Student: The target is the Spx/MgsR family RNA polymerase-binding regulatory protein from Lactococcus garvieae.

Target sequence: MIKIYTTSSASSRKAIDWLVSHNLNFKEINWKSHSMTMEEFFKILSLTEKGISEIISKKCLAYHTFSTSLNNLTLEEVFMCVQAQKALLRVPLIFDEHHLQVGFNSDDIRQFIPREVRKVKRNY

Starting nanobody, numbered sequentially along the chain: QVQLQESGGGLVQAGGSLRLSCAASGRTSSISLIGWFRQAPGKEREFVATVFLRTGLPVYADFVKGRFTLSRDNAKNMVYLQMNSLKPEDTAVYYCGAAERLNAANILADIAYWGQGTQVTVSS

The predicted pose of the binder on its target:
């Protein structure tokens, strides 16, 4: 099951439009009005290649202070910071059991197309 | 046990400033986080600003938008909230709160100790 955390941003709309146009089942979650569980946050981190830096926005007001302390924070503290200062999370954040896409990239988002569907198209 | 006592509330005109103080006493070595919360009439208590005591990292609610600054004096076991550019919607009872453990879905849910509150009223 694909889940996507969104805001009102253009990149979030592009990601949603892409998923709809490809007839993929997904659950959209508005990041500003909803909370992420600590279990889900750790799951998302487990899908990263480089760790927390992949999902943290460098553009937000809180980033400078957050980044100077990051080496000293526990994972629980990192989670609490992200929940309290929601601009810290890069959105759209798109994931399922095995795949993660941070932000919208029209090539990388193809990883969410089921492998059997990709095989059929290629053989066609 | 931890005891928390707020001070510094009052009546101020829109655009004005106030400085809230929180004095902590008792078994303060068990506290991992301390900060400020507020409750307007008919509304639920909400997170304003807090600091992780292990790292000194301040965390602010998004609505603060740089208007409030949290600081502390470890020698006196004091935490301060400097509130600038106050708006009528900042009118609330402001509470000092402290947590021992960080294991809930958000900072407010982890608070184990509360002060009695101090009234802040911002007139238009």
């Amino acid at each position: 099951m694909i889940k996507i955390y969104t805001t009102s941003s253009a990149s979030s709309r592009k990601a949603i439009d892409w998923l709809v146009s490809h007839n993929l089942n997904f659950k959209e979650i508005n990041w500003k009005s909803h909370s992420m569980t600590m279990e889900e946050f750790f799951k998302i981190l487990s899908l990263t290649e480089k760790g927390i830096s992949e999902i943290i926005s460098k553009k937000c007001l809180a980033y400078h202070t957050f980044s100077t302390s990051l080496n000293n924070l526990t994972l629980e503290e990192v989670f609490m910071c992200v929940q309290a200062q929601k601009a810290l999370l890069r959105v759209p954040l798109i994931f399922d059991e095995h795949h993660l896409q941070v932000g919208f990239n029209s090539d990388d988002i193809r990883q969410f197309i089921p492998r059997e569907v990709r095989k059929v198209k290629r053989n066609y | 046990q931890v005891q928390l006592q707020e001070s510094g509330g009052g009546l101020v005109q829109a655009g004005g400033s106030l400085r809230l103080s929180c004095a902590a006493s008792g078994r303060t070595s068990s506290i991992s986080l301390i900060g400020w919360f507020r409750q307007a009439p008919g509304k639920e208590r909400e997170f304003v600003a807090t600091v992780f005591l292990r790292t000194g990292l301040p965390v602010y609610a998004d609505f603060v938008k740089g208007r409030f600054t949290l600081s502390r004096d470890n020698a006196k076991n004091m935490v301060y909230l400097q509130m600038n550019s106050l708006k009528p919607e900042d009118t609330a009872v402001y509470y000092c709160g402290a947590a021992e453990r960080l294991n809930a879905a958000n900072i407010l849910a982890d608070i184990a100790y509360w002060g009695q509150g101090t009234q802040v009223t911002v007139s238009s």

Tutor: All structures and binding outcomes here are computed, not measured.

Student: What does I to P at position 107 of the binder do in the first round?

Tutor: Predicted binding is reduced. I107, in CDR3, rests against the target's M80, and with proline the nanobody has no reliable placement. Proline restricts the backbone and may not suit the loop in this context. The starting design remains the current lead.

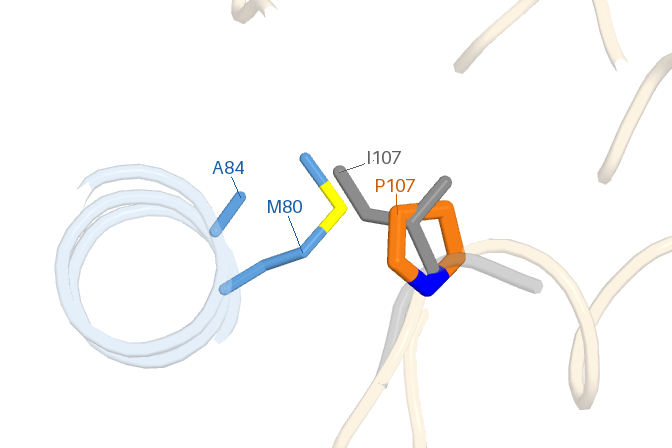
I to P at position 107, with the old side chain gray, the new one orange, and target residues M80 and A84 blue. Only one of the repeated predictions is pictured each time, with dashes for its possible hydrogen bonds; the text counts only contacts that most of the models share.

Student: What about L to Y at position 57, A to G at position 104 and L to V at position 108 together?

Tutor: Predicted binding is essentially unchanged, so none is kept. In CDR2, Y57 retains leucine's contacts with target T65, S69 and L73 and adds F66 and C81. In CDR3, position 104 still only grazes the target, and 108 makes no lasting contact. Binder F52 also reaches target L73, and the backbone of binder A105 hydrogen-bonds to target S35. Extra contacts need not make a better design.

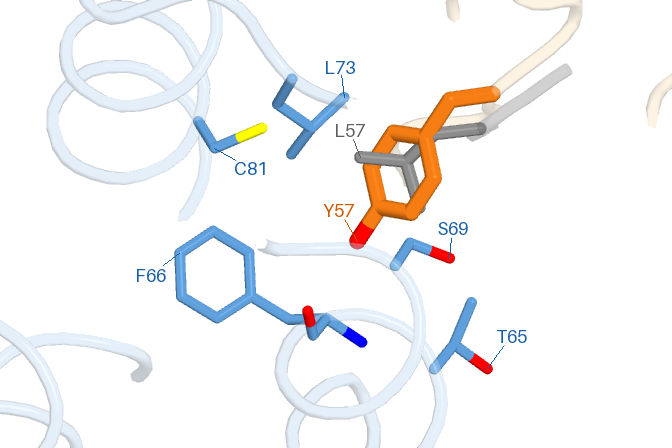
L to Y at position 57, beside target T65, F66, S69, L73 and C81.

Student: And F to Y at position 52?

Tutor: The modelled interface deteriorates sharply. F52, in CDR2, lies against target E77 and C81, whereas the tyrosine variant cannot be placed with confidence. Tyrosine adds only a hydroxyl, so the site may lack room or a hydrogen-bond partner for it.

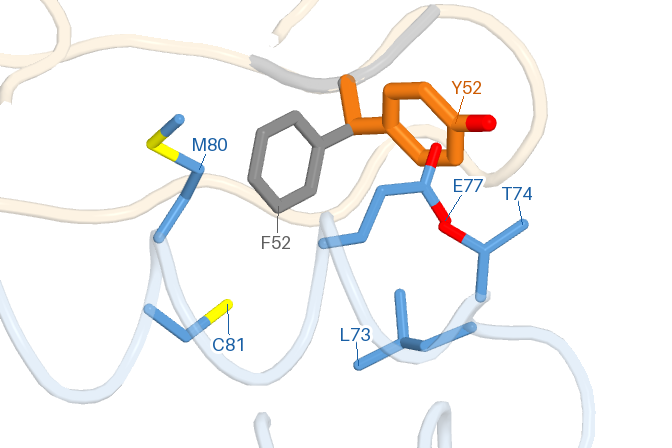
F to Y at position 52, overlaid on the earlier design's pose, with target L73, T74, E77, M80 and C81.

Student: How does T to M at position 55 fare?

Tutor: It is predicted to bind far worse. This CDR2 threonine sits against target N72 and L73, and methionine leaves no dependable pose. Its longer side chain may be too much for the space.

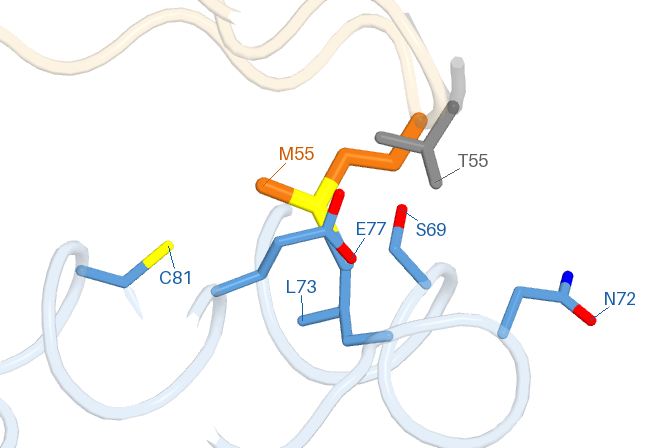
T to M at position 55, near target S69, N72, L73, E77 and C81.

Student: What happens with I to Y at position 107?

Tutor: Predicted binding is reduced. Tyrosine keeps isoleucine's contact with target M80 and extends to A84, so the contacts don't explain the decline.

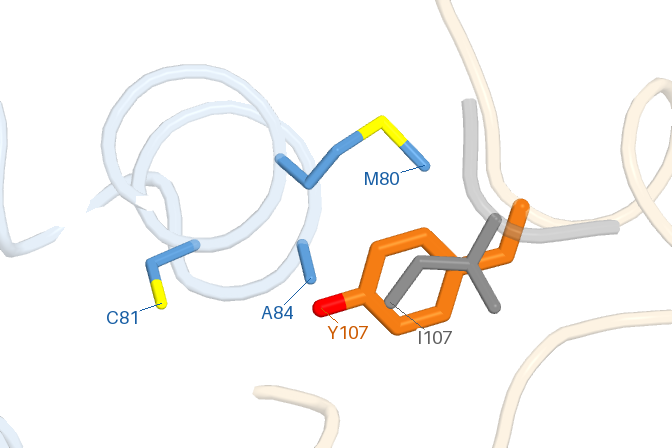
I to Y at position 107, with target M80, C81 and A84.

Student: What does F to W at position 52 give?

Tutor: A large drop in predicted binding. Phenylalanine's fit against target E77 and C81 gives way to an uncertain pose. Tyrosine and tryptophan are both larger, which suggests a snug site.

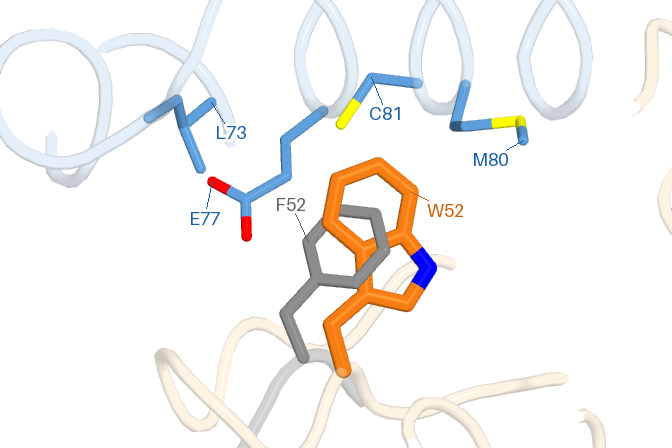
F to W at position 52, beside target L73, E77, M80 and C81.

Student: And L to Y at position 102?

Tutor: The modelled interface deteriorates. L102, in CDR3, touches target E77 and M80. Tyrosine keeps both, adds E76 and hydrogen-bonds to E77, but the binder's framework residue Y60 loses its backbone hydrogen bond to target Q85. The ring may shift the whole nanobody, trading a local gain for a distant loss. The starting design is still the current lead.

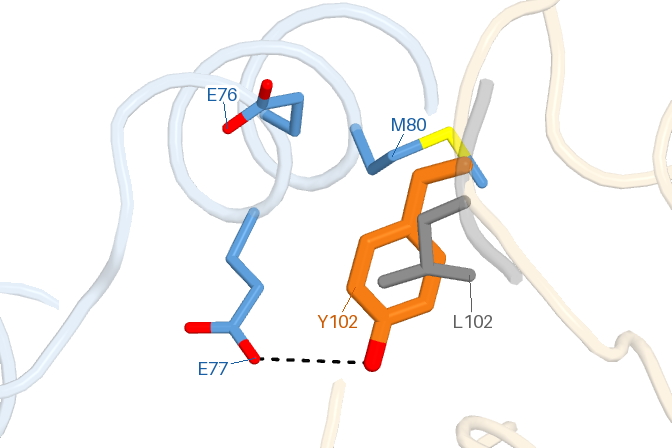
L to Y at position 102, with target E76, E77 and M80.

Student: This round has T to S at position 55. What follows?

Tutor: Predicted binding is improved, and this becomes the current lead. Serine lacks threonine's methyl group, and it stays against target N72 while letting go of L73. Taken with the methionine result, this suggests a tight spot that suits a small polar residue.

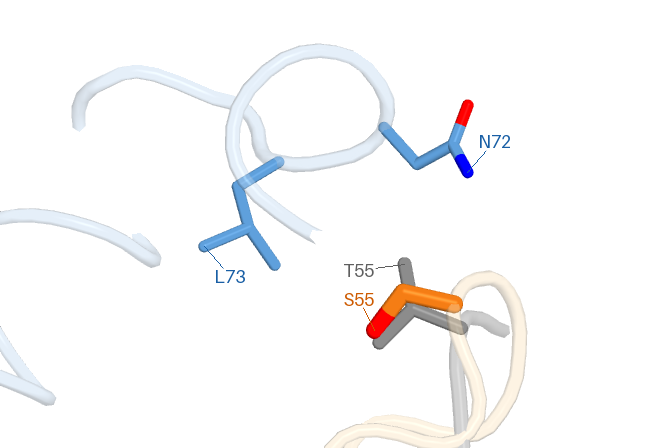
T to S at position 55, beside target N72 and L73.

Student: With S55 in place, what about L to K at position 102?

Tutor: That variant is predicted to bind much worse. Leucine lies against target E77 and M80, while lysine yields no trustworthy placement. A positive charge looks attractive near a glutamate, but leucine's compact, nonpolar shape may matter more here.

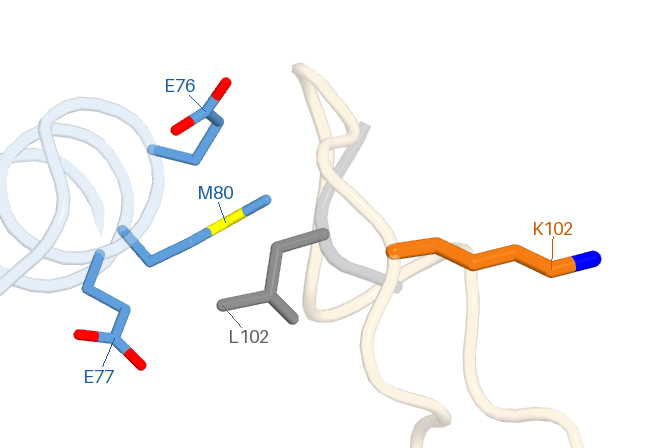
L to K at position 102, superimposed on the earlier design's pose, with target E76, E77 and M80.

Student: How about R to L at position 54, S to Q at position 55 and N to S at position 106?

Tutor: Predicted binding is greatly reduced, and the pose becomes unreliable. In the current lead, CDR2's R54 forms a salt bridge with target E77 and a hydrogen bond to the backbone of target N72. A leucine side chain can do neither. Glutamine may crowd N72 where serine fits, while binder N106 only brushes target M80 to begin with. No single edit can be blamed.

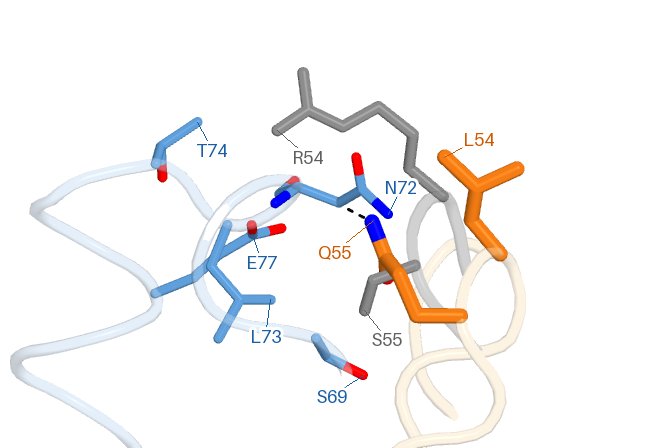
S to Q at position 55 and R to L at position 54, with target S69, N72, L73, T74 and E77.

Student: What comes of F to L at position 52, S to L at position 55 and L to F at position 57?

Tutor: The modelled interface deteriorates severely, with no convincing pose. These edits disturb CDR2's contacts all at once: F52 with target E77 and C81, S55 with target N72, and L57 with target T65, S69 and L73. Earlier rounds make positions 52 and 55 plausible suspects, but the effects aren't separated. The current lead stays as it is.

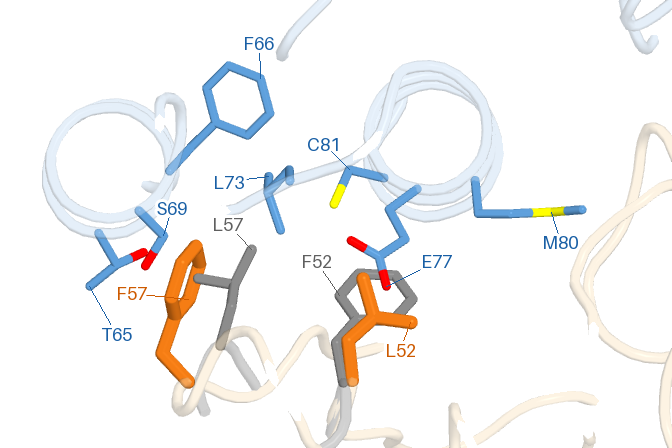
L to F at position 57 and F to L at position 52, overlaid on the earlier design's pose, with target residues including F66, L73, E77 and C81.

Student: And A to G at position 104 on its own?

Tutor: It is predicted to bind better, so G104 joins S55 in the current lead. Alanine and glycine both only skim target M38, F79 and M80, so the contacts offer no explanation. Glycine may let CDR3 settle more comfortably, though the same edit brings no net gain with its companions in the second round.

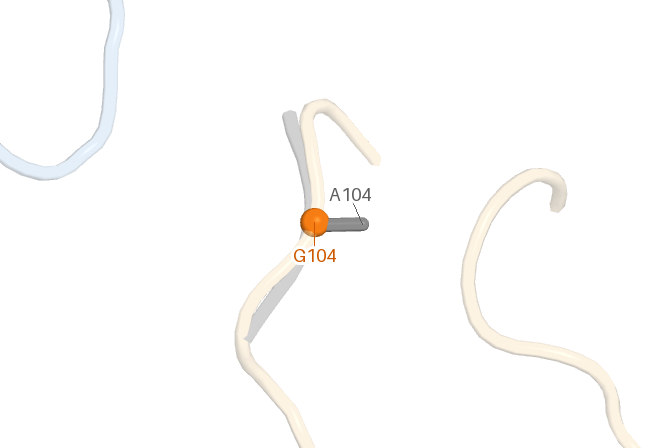
A to G at position 104, with no target residue near enough to draw.

Student: What about L to F at position 57, N to D at position 103 and I to P at position 107?

Tutor: Predicted binding falls steeply, and none is kept. L57 by now touches target T65, F66, S69 and L73, and phenylalanine adds C81. In CDR3, D103 keeps asparagine's faint contact with target M38 but loses that with M80, while P107 meets M80 as isoleucine does. Binder R54 gains target T74 and recovers its E77 salt bridge, which the current lead lacks, and binder L102 gains target E76. These contacts don't account for so large a decline.

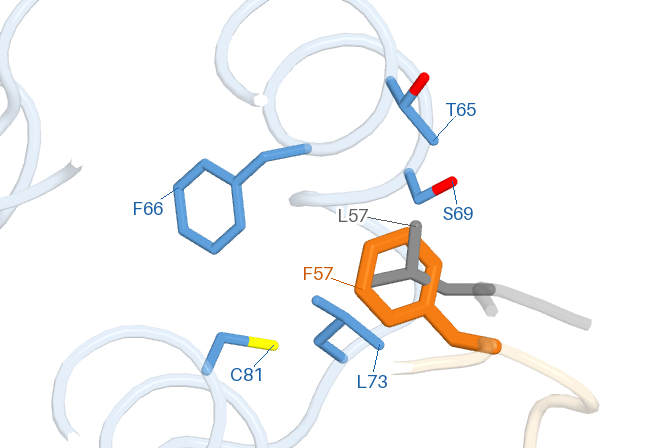
L to F at position 57, among target T65, F66, S69, L73 and C81.

Student: And S to K at position 32, with L to F at position 57 and I to P at position 107?

Tutor: The modelled interface improves, and all three enter the current lead. S32, in CDR1, has no stable contact, but lysine forms a salt bridge with target E76. F57 again adds target C81, and P107 touches target A84 as well as M80. Binder R54 again gains target T74 and the E77 salt bridge, binder S55 hydrogen-bonds to E77, and binder L102 loses M80. The new charge pair is a plausible contributor, but this round differs from the previous one at both 32 and 103, so it isn't isolated.

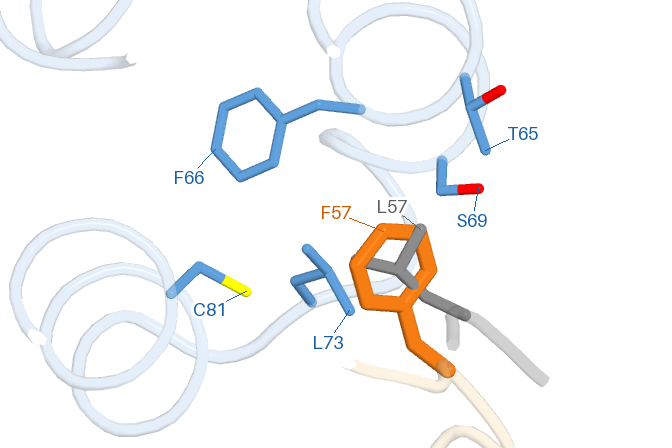
L to F at position 57, with target T65, F66, S69, L73 and C81 around it.

Student: How do L to I at position 53, F to Y at position 57 and N to D at position 103 fare?

Tutor: Predicted binding is improved, and all three are carried forward. Position 53, in CDR2, has no consistent contact with either side chain. Y57 keeps target F66, S69, L73 and C81 but gives up T65, and D103 rests on target M38 just as N103 does. The contacts leave the gain unexplained, although D103 is evidently tolerated in this setting.

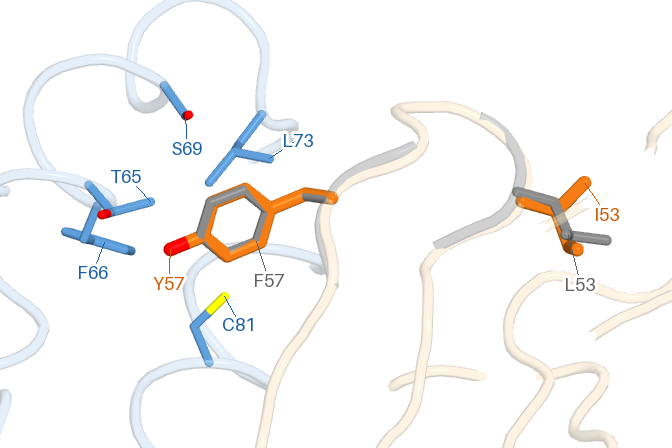
F to Y at position 57 and L to I at position 53, with target T65, F66, S69, L73 and C81.

Student: Which design is best overall?

Tutor: That one. It has a confidently modelled interface and is predicted to bind far better than the start. It carries K32, I53, S55, Y57, D103, G104 and P107.

Final sequence: QVQLQESGGGLVQAGGSLRLSCAASGRTSSIKLIGWFRQAPGKEREFVATVFIRSGYPVYADFVKGRFTLSRDNAKNMVYLQMNSLKPEDTAVYYCGAAERLDGANPLADIAYWGQGTQVTVSS

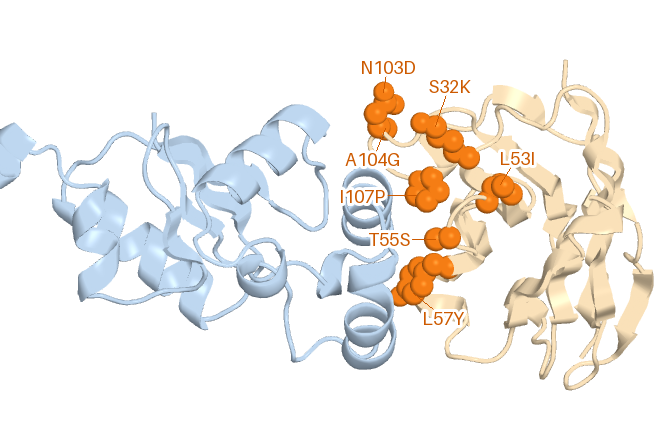
The whole final complex, with the target pale blue, the binder pale orange and side chains that differ from the start as orange spheres.

Student: So what does this target want from a binder?

Tutor: The predictions favor a close fit to a mostly helical surface, combining nonpolar packing with charge pairing. In CDR2, they favor phenylalanine at 52 against target E77, M80 and C81, arginine at 54 for target E77 and the N72 backbone, and a small hydroxyl-bearing serine at 55. In CDR3, they favor leucine at 102 beside target E76 and E77, and glycine at 104, whose backbone joins that of binder A105 in hydrogen-bonding to target Q83. The framework contributes too, with F47 on target A84, and V59 and Y60 on target Q85.

The best design also has lysine at 32 paired with target E76, an aromatic ring at 57 across target F66, S69, L73 and C81, aspartate at 103 on target M38, and proline at 107 on target M80 and A84. These are supported only in combinations, and the proline alone reduces predicted binding.

The predictions disfavor larger rings at 52, long side chains at 55, lysine or tyrosine at 102, and tyrosine at 107. Here they reward trimming a side chain at 55 or 104, while added contacts alone are a poor guide.